# Antibody variants against bleomycin resistance protein

The target is bleomycin resistance protein: MSDALEPALVPELLVTDLDRSIAFWCGLCGFAISYSRPDERFAYIVLGSAHVMLEQVGVGRNWVTSPLQHPLGRGVNFQITVPDSGTLATVLDHAGVELFMQLETKWYRVGEEEAGVQQFLVQDPDGYLVRFQSSAGRRRLGR

The starting antibody Fv, numbered sequentially along each chain (H: heavy, L: light, target residues unprefixed): VH: QVQLVQSGAEVKKPGASVKVSCKAFGYDFISYYIHWVRQAPGQGLEWVGWIVPYDGSTNYAQKFQGRVTMTRDTSISTAYMELSRLRSDDTAVYYCARTLHIPQIFGIWGQGTMVTVSS VL: DIQMTQSPSSVSASVGDRVTIACRASESILFFLNWYQQRPGKAPQLLIYAASKLQSGVPSRFSGSGSGTDFTLTINSLQPEDFATYYCQQAFFMSATFGGGTKLEIK

Backbone model:
Amino acid sequence: MSDALEPALVPELLVTDLDRSIAFWCGLCGFAISYSRPDERFAYIVLGSAHVMLEQVGVGRNWVTSPLQHPLGRGVNFQITVPDSGTLATVLDHAGVELFMQLETKWYRVGEEEAGVQQFLVQDPDGYLVRFQSSAGRRRLGR
Amino acid sequence: QVQLVQSGAEVKKPGASVKVSCKAFGYDFISYYIHWVRQAPGQGLEWVGWIVPYDGSTNYAQKFQGRVTMTRDTSISTAYMELSRLRSDDTAVYYCARTLHIPQIFGIWGQGTMVTVSS
Amino acid sequence: DIQMTQSPSSVSASVGDRVTIACRASESILFFLNWYQQRPGKAPQLLIYAASKLQSGVPSRFSGSGSGTDFTLTINSLQPEDFATYYCQQAFFMSATFGGGTKLEIK
């Protein structure tokens, strides 16, 4: 039996309303709670190998570098690989979530083929920018 | 049509192992989690664990840690659950289930595989 | 480990009756609760997810409500095919935990 190693880097996001953040990240995006500390308004969430910590401002120790203003996370974005970014984009659209950048497929060269990446960008309720992406397969360049 | 088709019933002696298969049809096998859930005769549902077909990562219920191994073969869209050191109280129907896009919602279930453990 | 408690363990009712089944979580799971129906000899089927959202194809006589720790499945105007066992399941954690089940029997 092998256990998955915990990631060396796990971002901790300060959020204004933990329940609203959980509804977005877990209820819409497919993250699951690994563990939580309700009295500290804290949740550790996981999707595949992507690990994120959510901590509500104003409850516990908050490491704040400057007064917080919406949108949070300015200058940072998170690229998260998911099994099917197209399905996720549809789920978010049906939930009324406006995407920061619409779903696209970008192709980049790999020898005699191109590899496709299907991706979109969305902000969480506090404005943290997320790029969800998945493989769109490969295709041959002309012969 | 999306469906999961499981291997046939098994009869085993205590101490043996069993490996149940779950073949997926009609969807992209690597895109969704597969859970295993068992049900002893006349009893409720008990979660055994999940596997992520994309990368093979697993998560097992503590009760089964050390006795269960979940694997998959993506070339034939098949997930497997192996349970070792069988005991009589492992007698149950074992189900595989595919999730919706949310990994904790079991949208599609296999037909079940009866595993009987008796001396 | 989170505990999921269903009540009652069984209930007898007649076609046309209204039945309510309760599920309690040992800690808050917000709205992350699913309901399944299992007819005798069959695999479970998803009825409700996210506490109150009906799965496609499920009759509107089924409804779910609740949040936090207390949840309810309601079946209005029971039909013969509704006599089955019903399970709740927490979908909050990476693991899954089912309630003990509620067997709905014809009176």

All structures and binding outcomes here are predictions from modelled interfaces, not measurements.

## H:H101T/L:F92I

Problem: H:His101 in CDR-H3 rests against the target's Val91. L:Phe92 in CDR-L3 packs against Ile33 and shares a backbone hydrogen bond with it. Would threonine and isoleucine in their places hurt binding?

Solution: Yes, they are predicted to hurt badly. The mutant has no reliable bound pose. Trading rings for beta-branched side chains may spoil the packing, though either change could be responsible. The starting design remains the baseline.

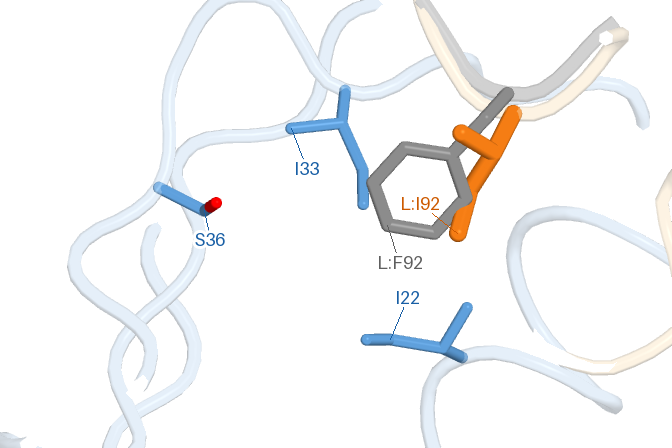
L:F92I with target Ile22, Ile33 and Ser36, showing the old side chain in gray, the new one in orange and target residues in blue. Dashes in these pictures mark polar contacts in a single prediction; a bond that most other predictions lack is treated as absent in the text.

## H:I102L/L:F93H

Problem: H:Ile102 in CDR-H3 touches Leu28 on a target helix, and L:Phe93 in CDR-L3 touches Ile33 on a strand. Do leucine and histidine strengthen binding?

Solution: Yes, predicted binding strengthens, and this mutant becomes the baseline. H:Leu102 settles against Gly27, while L:His93 meets Ser34 and hydrogen-bonds to its backbone. Nearby, L:Met94 loses its contact with Ala32. Histidine may suit the strand because it combines a flat ring with polar atoms, but neither change is tested alone.

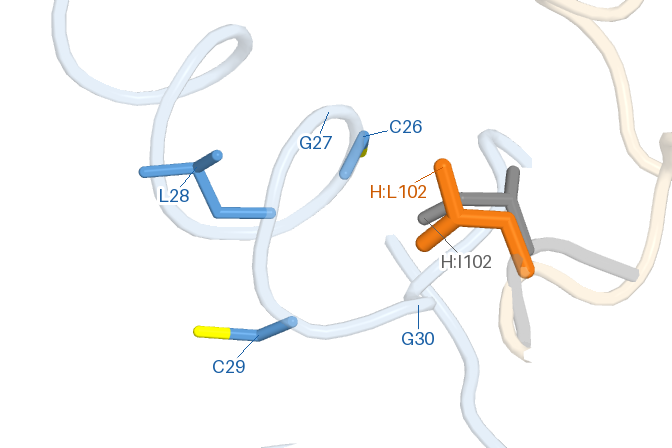
H:I102L with target Cys26, Gly27, Leu28, Cys29 and Gly30.

## H:D55N/H:P103Y

Problem: H:Asp55 in CDR-H2 grazes Gly48 and Ser49, and H:Pro103 in CDR-H3 lies against Gly30. Should asparagine and tyrosine go into the affinity-maturation round?

Solution: No, they seem to undermine predicted binding severely, so the baseline stays. No convincing complex emerges. Proline restrains its loop and fits compactly against glycine, and a bulky tyrosine may lose both advantages. Removing the aspartate's charge could also matter.

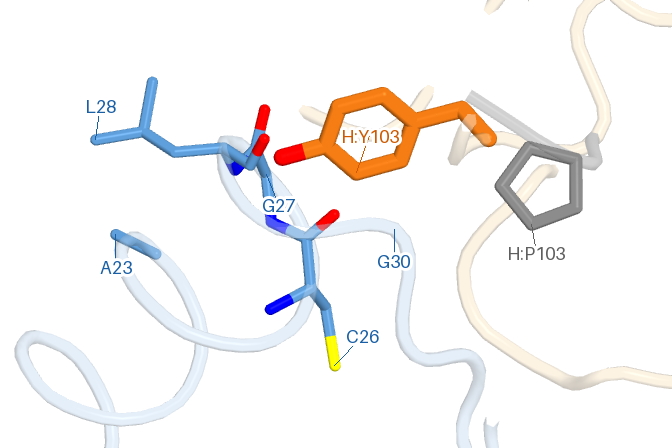
H:P103Y laid onto the baseline's pose, with target Ala23, Cys26, Gly27, Leu28 and Gly30.

## H:I30T

Problem: H:Ile30 in CDR-H1 only brushes Pro83 in a target loop. Would a smaller, polar threonine hurt how the binder sticks?

Solution: No, the prediction shows no real effect, and the baseline keeps isoleucine. Threonine brushes Pro83 just as lightly, which suggests there is little hydrophobic contact to lose here.

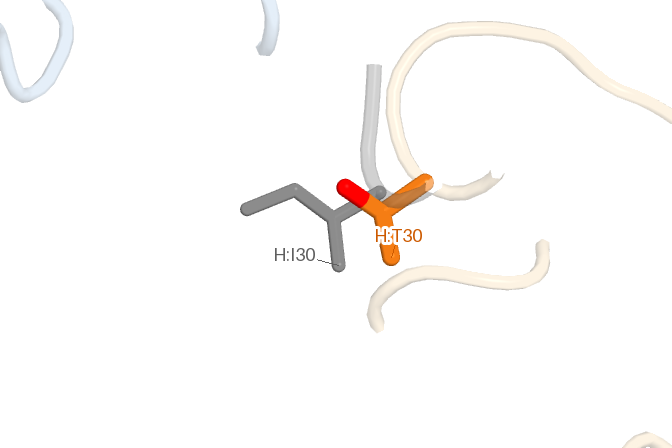
H:I30T, with no target residue close enough to draw.

## H:S57T/H:L102R

Problem: H:Ser57 in CDR-H2 just reaches Gly48, while H:Leu102 sits against Gly27. Do threonine and arginine strengthen binding?

Solution: No, computed binding gets far weaker, and both changes are dropped. The binder cannot be placed with confidence. Arginine is the likelier cause, since it brings a long, charged side chain to an uncharged stretch of the target, but the pairing leaves that unproven.

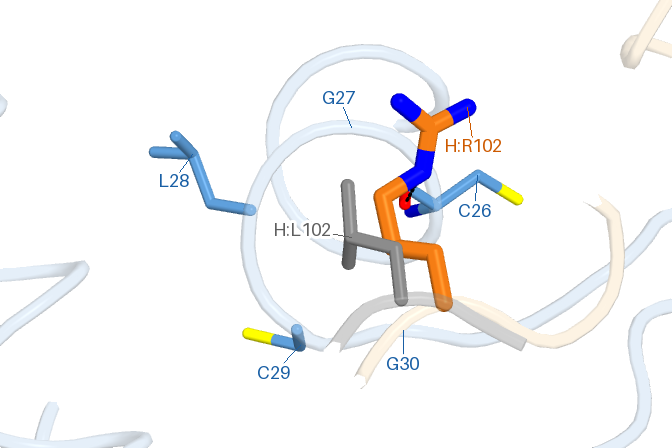
H:L102R beside the target stretch from Cys26 to Gly30.

## H:Y32R/H:P103R

Problem: H:Tyr32 in CDR-H1 has no consistent target contact, and H:Pro103 rests on Gly30. Should arginines at both positions go into affinity maturation?

Solution: No, they are expected to undermine binding sharply, and the baseline stands. Without a dependable pose, there are no new contacts to interpret. Losing the proline again accompanies a large drop, although two added positive charges, or a lost structural role for the tyrosine, could contribute.

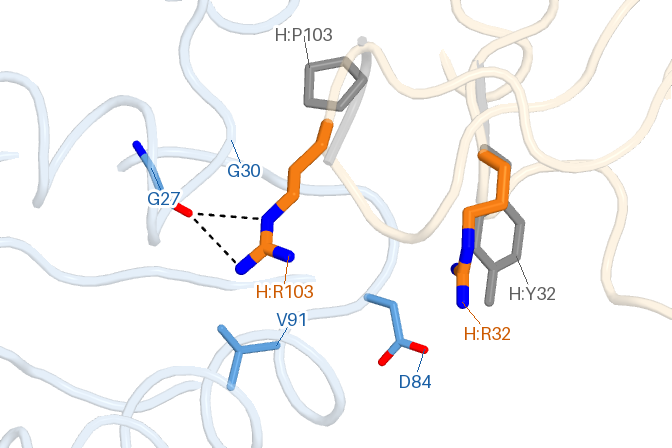
H:Y32R/H:P103R with target Gly27, Gly30, Asp84 and Val91.

## H:L102F/L:M94V

Problem: H:Leu102 contacts Gly27. L:Met94 in CDR-L3 lies along Ile33 and Ser34, with a backbone hydrogen bond to Ile33. Would phenylalanine and valine hurt binding?

Solution: Yes, they are predicted to hurt a great deal, and neither is kept. The binding pose becomes uncertain. Phenylalanine may be too bulky so close to the helix, or valine may be too short to cover the strand as methionine does.

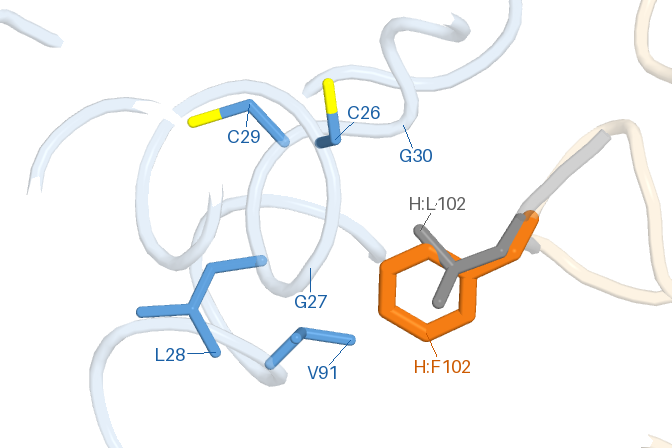
H:L102F with target Cys26 through Gly30, and Val91.

## H:Y54R/L:L30F

Problem: H:Tyr54 in CDR-H2 leans on Pro83, and L:Leu30 in CDR-L1 meets the helix residues Asp19 and Ile22. Do arginine and phenylalanine strengthen binding?

Solution: No, modelled binding gets much weaker, so the baseline is unchanged. There is no trustworthy arrangement of the complex. Aromatic rings pack well on proline, a pairing that arginine would give up, and phenylalanine may crowd the helix. Either could explain the loss.

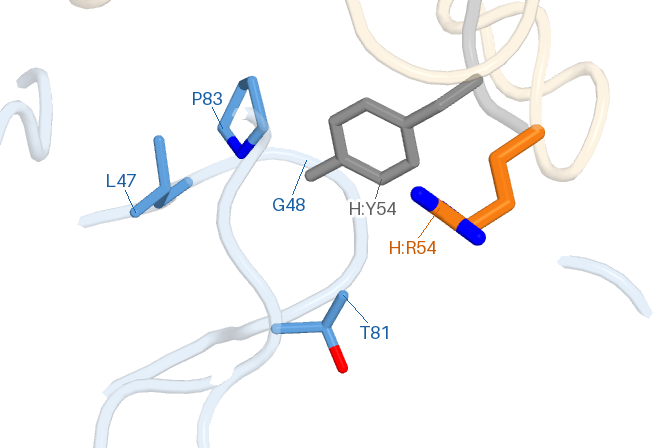
H:Y54R with target Leu47, Gly48, Thr81 and Pro83.

## H:I30L

Problem: H:Ile30 makes only glancing contact with Pro83. Should its isomer leucine go into the affinity-maturation round?

Solution: It is optional, as predicted binding seems unaffected, and the baseline retains isoleucine. Leucine makes the same faint contact. With threonine also neutral, this position appears too peripheral for modest differences in shape or polarity to count.

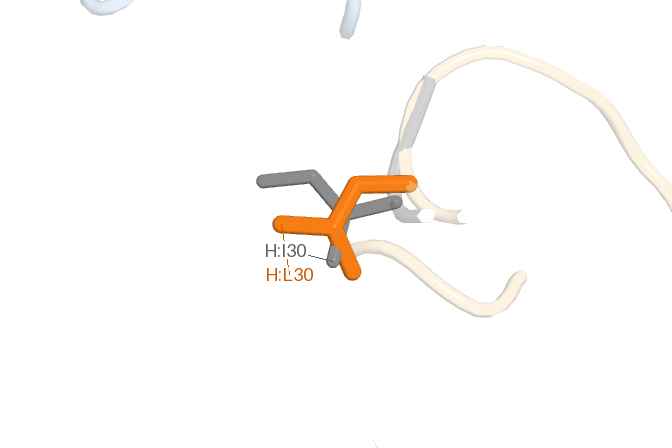
H:I30L, with no target residue near enough to appear.

## L:F32Y/L:F92M

Problem: L:Phe32 in CDR-L1 covers Ile22, Cys26 and Gly27, while L:Phe92 holds Ile33 through packing and a backbone hydrogen bond. Would tyrosine and methionine hurt how the binder sticks?

Solution: Yes, a large loss is predicted, and the pair is set aside. The mutant finds no well-defined pose. Tyrosine may push a hydroxyl into a nonpolar patch, and flexible methionine may support the strand contact less well than a ring.

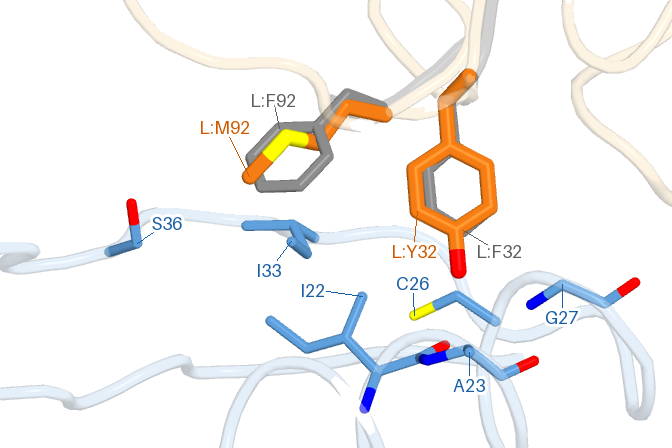
L:F32Y/L:F92M laid onto the baseline's pose, with target Ile22, Ala23, Cys26, Gly27, Ile33 and Ser36.

## L:F92Y

Problem: L:Phe92 rests on Ile33, and their backbones are hydrogen-bonded. Does tyrosine, which adds a hydroxyl to the ring, strengthen binding?

Solution: Yes, it strengthens predicted binding and joins the baseline. L:Tyr92 keeps both the packing and the backbone bond, so the contacts do not explain the gain. The ring's tip may simply lie somewhere that favors a polar group.

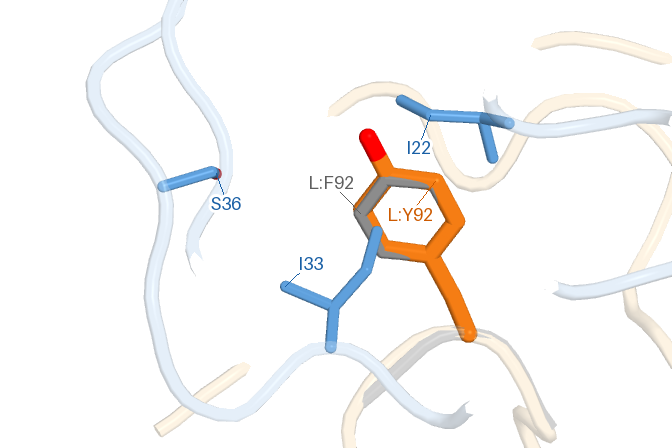
L:F92Y with target Ile22, Ile33 and Ser36.

## L:F32M

Problem: The ring of L:Phe32 spans Ile22, Cys26 and Gly27. Should methionine, also hydrophobic, go into affinity maturation?

Solution: No, it seems to undermine modelled binding, so phenylalanine stays. L:Met32 still reaches Ile22 and Cys26 but loses Gly27. Glycine leaves a shallow spot on a helix, which a broad, flat ring probably covers better than a slender chain.

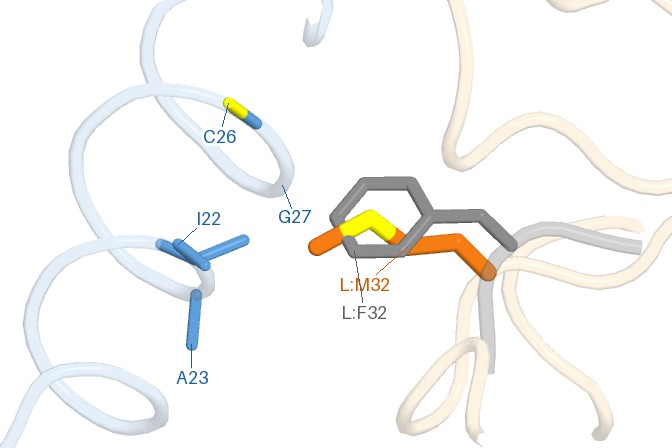
L:F32M with target Ile22, Ala23, Cys26 and Gly27.

## L:F32Y

Problem: L:Phe32 sits on Ile22, Cys26 and Gly27. Would tyrosine hurt binding when it is the only change?

Solution: Yes, it is predicted to hurt severely and is not kept. No credible pose remains. The hydroxyl probably lacks either room or a hydrogen-bond partner on this patch. This change could account for the earlier L:F32Y/L:F92M result by itself, leaving the effect of L:F92M unknown.

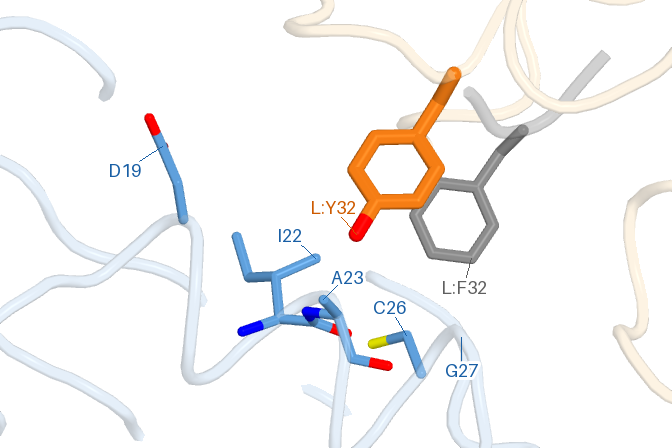
L:F32Y with target Asp19, Ile22, Ala23, Cys26 and Gly27.

## L:F31I

Problem: L:Phe31 in CDR-L1 lies over Ala23 on the same helix. Does isoleucine strengthen binding?

Solution: No, predicted binding gets far weaker, and the baseline holds. The binder's placement is no longer reliable. Hydrophobicity alone appears insufficient: alanine barely projects from the helix, so covering it may take the reach and flat face of a ring.

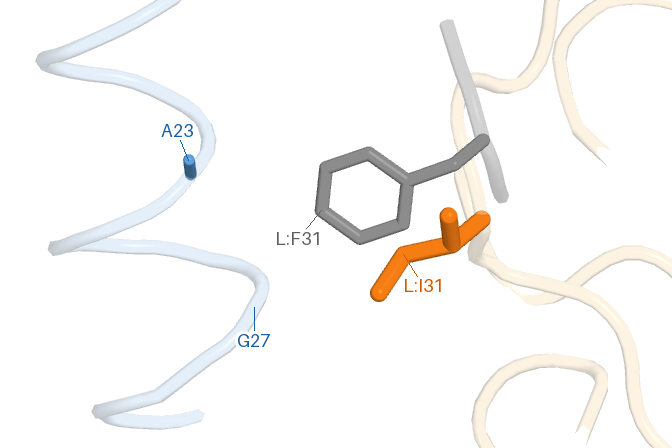
L:F31I with target Ala23 and Gly27.

## H:D28T/H:Q104L

Problem: Neither H:Asp28 in CDR-H1 nor H:Gln104 in CDR-H3 touches the target consistently. Should threonine and leucine go into the affinity-maturation round?

Solution: Yes, they seem to boost predicted binding greatly, and both enter the baseline. H:Thr28 still makes no lasting contact and H:Leu104 only skims Ala32, but H:Trp50 in CDR-H2 now packs against Ala32 as well. Leucine may help form a nonpolar patch around that alanine, or removing the aspartate's charge may help indirectly. These modest contacts only partly explain so large a gain, and neither change can take sole credit.

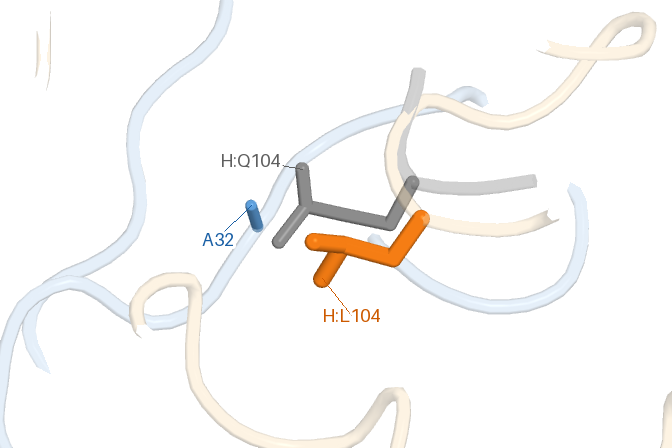
H:Q104L with target Ala32.

## L:L30I/L:M94L

Problem: L:Leu30 touches Asp19 and Ile22. L:Met94 stretches across Ile33, Ser34 and Val46 and bonds to the Ile33 backbone. Would isoleucine and leucine hurt binding?

Solution: Yes, they are predicted to hurt, so neither carries forward. L:Ile30 keeps both helix contacts. L:Leu94 keeps the backbone bond but loses the packing, and H:Trp50 loses its hold on Ala32. That points to methionine's long, unbranched shape as useful, although the two changes are not separated.

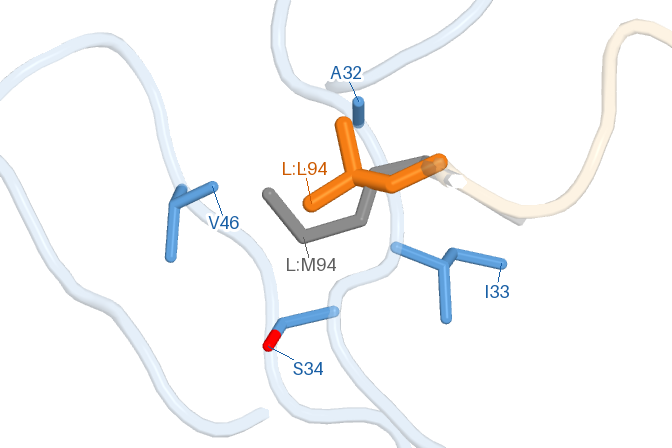
L:M94L with target Ala32, Ile33, Ser34 and Val46.

## H:S31Y/L:L30G

Problem: H:Ser31 in CDR-H1 lightly touches Pro83, and L:Leu30 sits against Asp19 and Ile22. Do tyrosine and glycine strengthen binding?

Solution: No, computed binding gets much weaker, and the baseline stays. The complex has no dependable pose. Glycine removes the side chain that meets the helix and may loosen CDR-L1, while tyrosine could crowd the loop around Pro83.

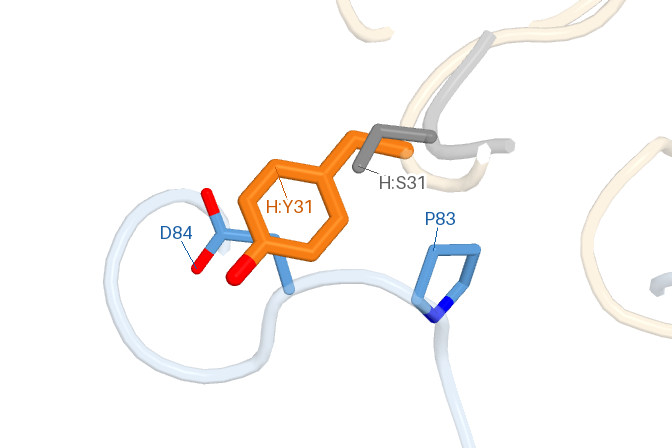
H:S31Y with target Pro83 and Asp84.

## H:D28T/H:I102L/H:Q104L/L:F92Y/L:F93H

The best design in the series combines these changes. It has a confidently modelled interface and is predicted to bind far better than the start.

Its sequence: VH: QVQLVQSGAEVKKPGASVKVSCKAFGYTFISYYIHWVRQAPGQGLEWVGWIVPYDGSTNYAQKFQGRVTMTRDTSISTAYMELSRLRSDDTAVYYCARTLHLPLIFGIWGQGTMVTVSS VL: DIQMTQSPSSVSASVGDRVTIACRASESILFFLNWYQQRPGKAPQLLIYAASKLQSGVPSRFSGSGSGTDFTLTINSLQPEDFATYYCQQAYHMSATFGGGTKLEIK

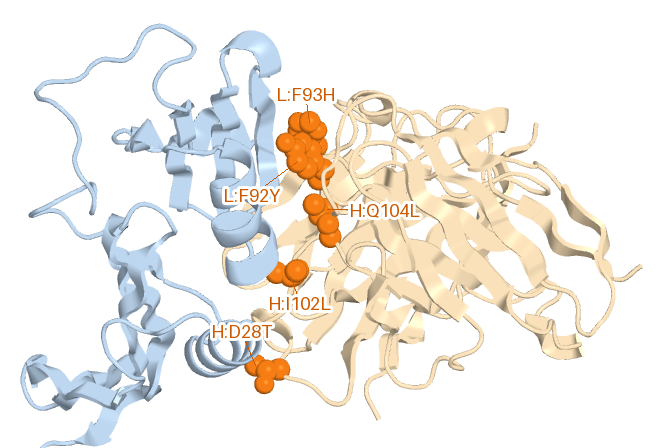
The whole final complex, with the target in pale blue, the binder in pale orange and side chains that differ from the start as orange spheres.

## What this target wants from a binder

Along the target's helical surface, the predictions favor closely fitted nonpolar side chains: L:Leu30 on Asp19 and Ile22, L:Phe31 over Ala23, and L:Phe32 across Ile22, Cys26 and Gly27. Single changes give the two phenylalanines the clearest support. CDR-H3 extends this surface, with H:Leu102 on Gly27 and Leu28, compact H:Pro103 on the loop residue Gly30, and H:His101 on Val91.

Along the strands, they favor backbone pairing, packing and rings with polar atoms. In the final model, unbranched L:Met94 bonds to the Ile33 backbone and covers Ile33, Ser34 and Val46. L:Tyr92 bridges Ile22 and Ile33, and L:His93 touches Ile33 while hydrogen-bonding to Ser36. H:Trp50 meets Ala32 with nonpolar H:Leu104 nearby, and H:Tyr54 rests on Thr81.

The predictions argue against tyrosine or methionine in place of L:Phe32, and against isoleucine in place of L:Phe31. Less certainly, because the changes come in pairs, they disfavor replacing H:Pro103, shortening L:Met94, putting arginine or phenylalanine at H:Leu102, and greatly resizing L:Leu30. At the rim, H:Ile30 accepts threonine or leucine with little predicted effect.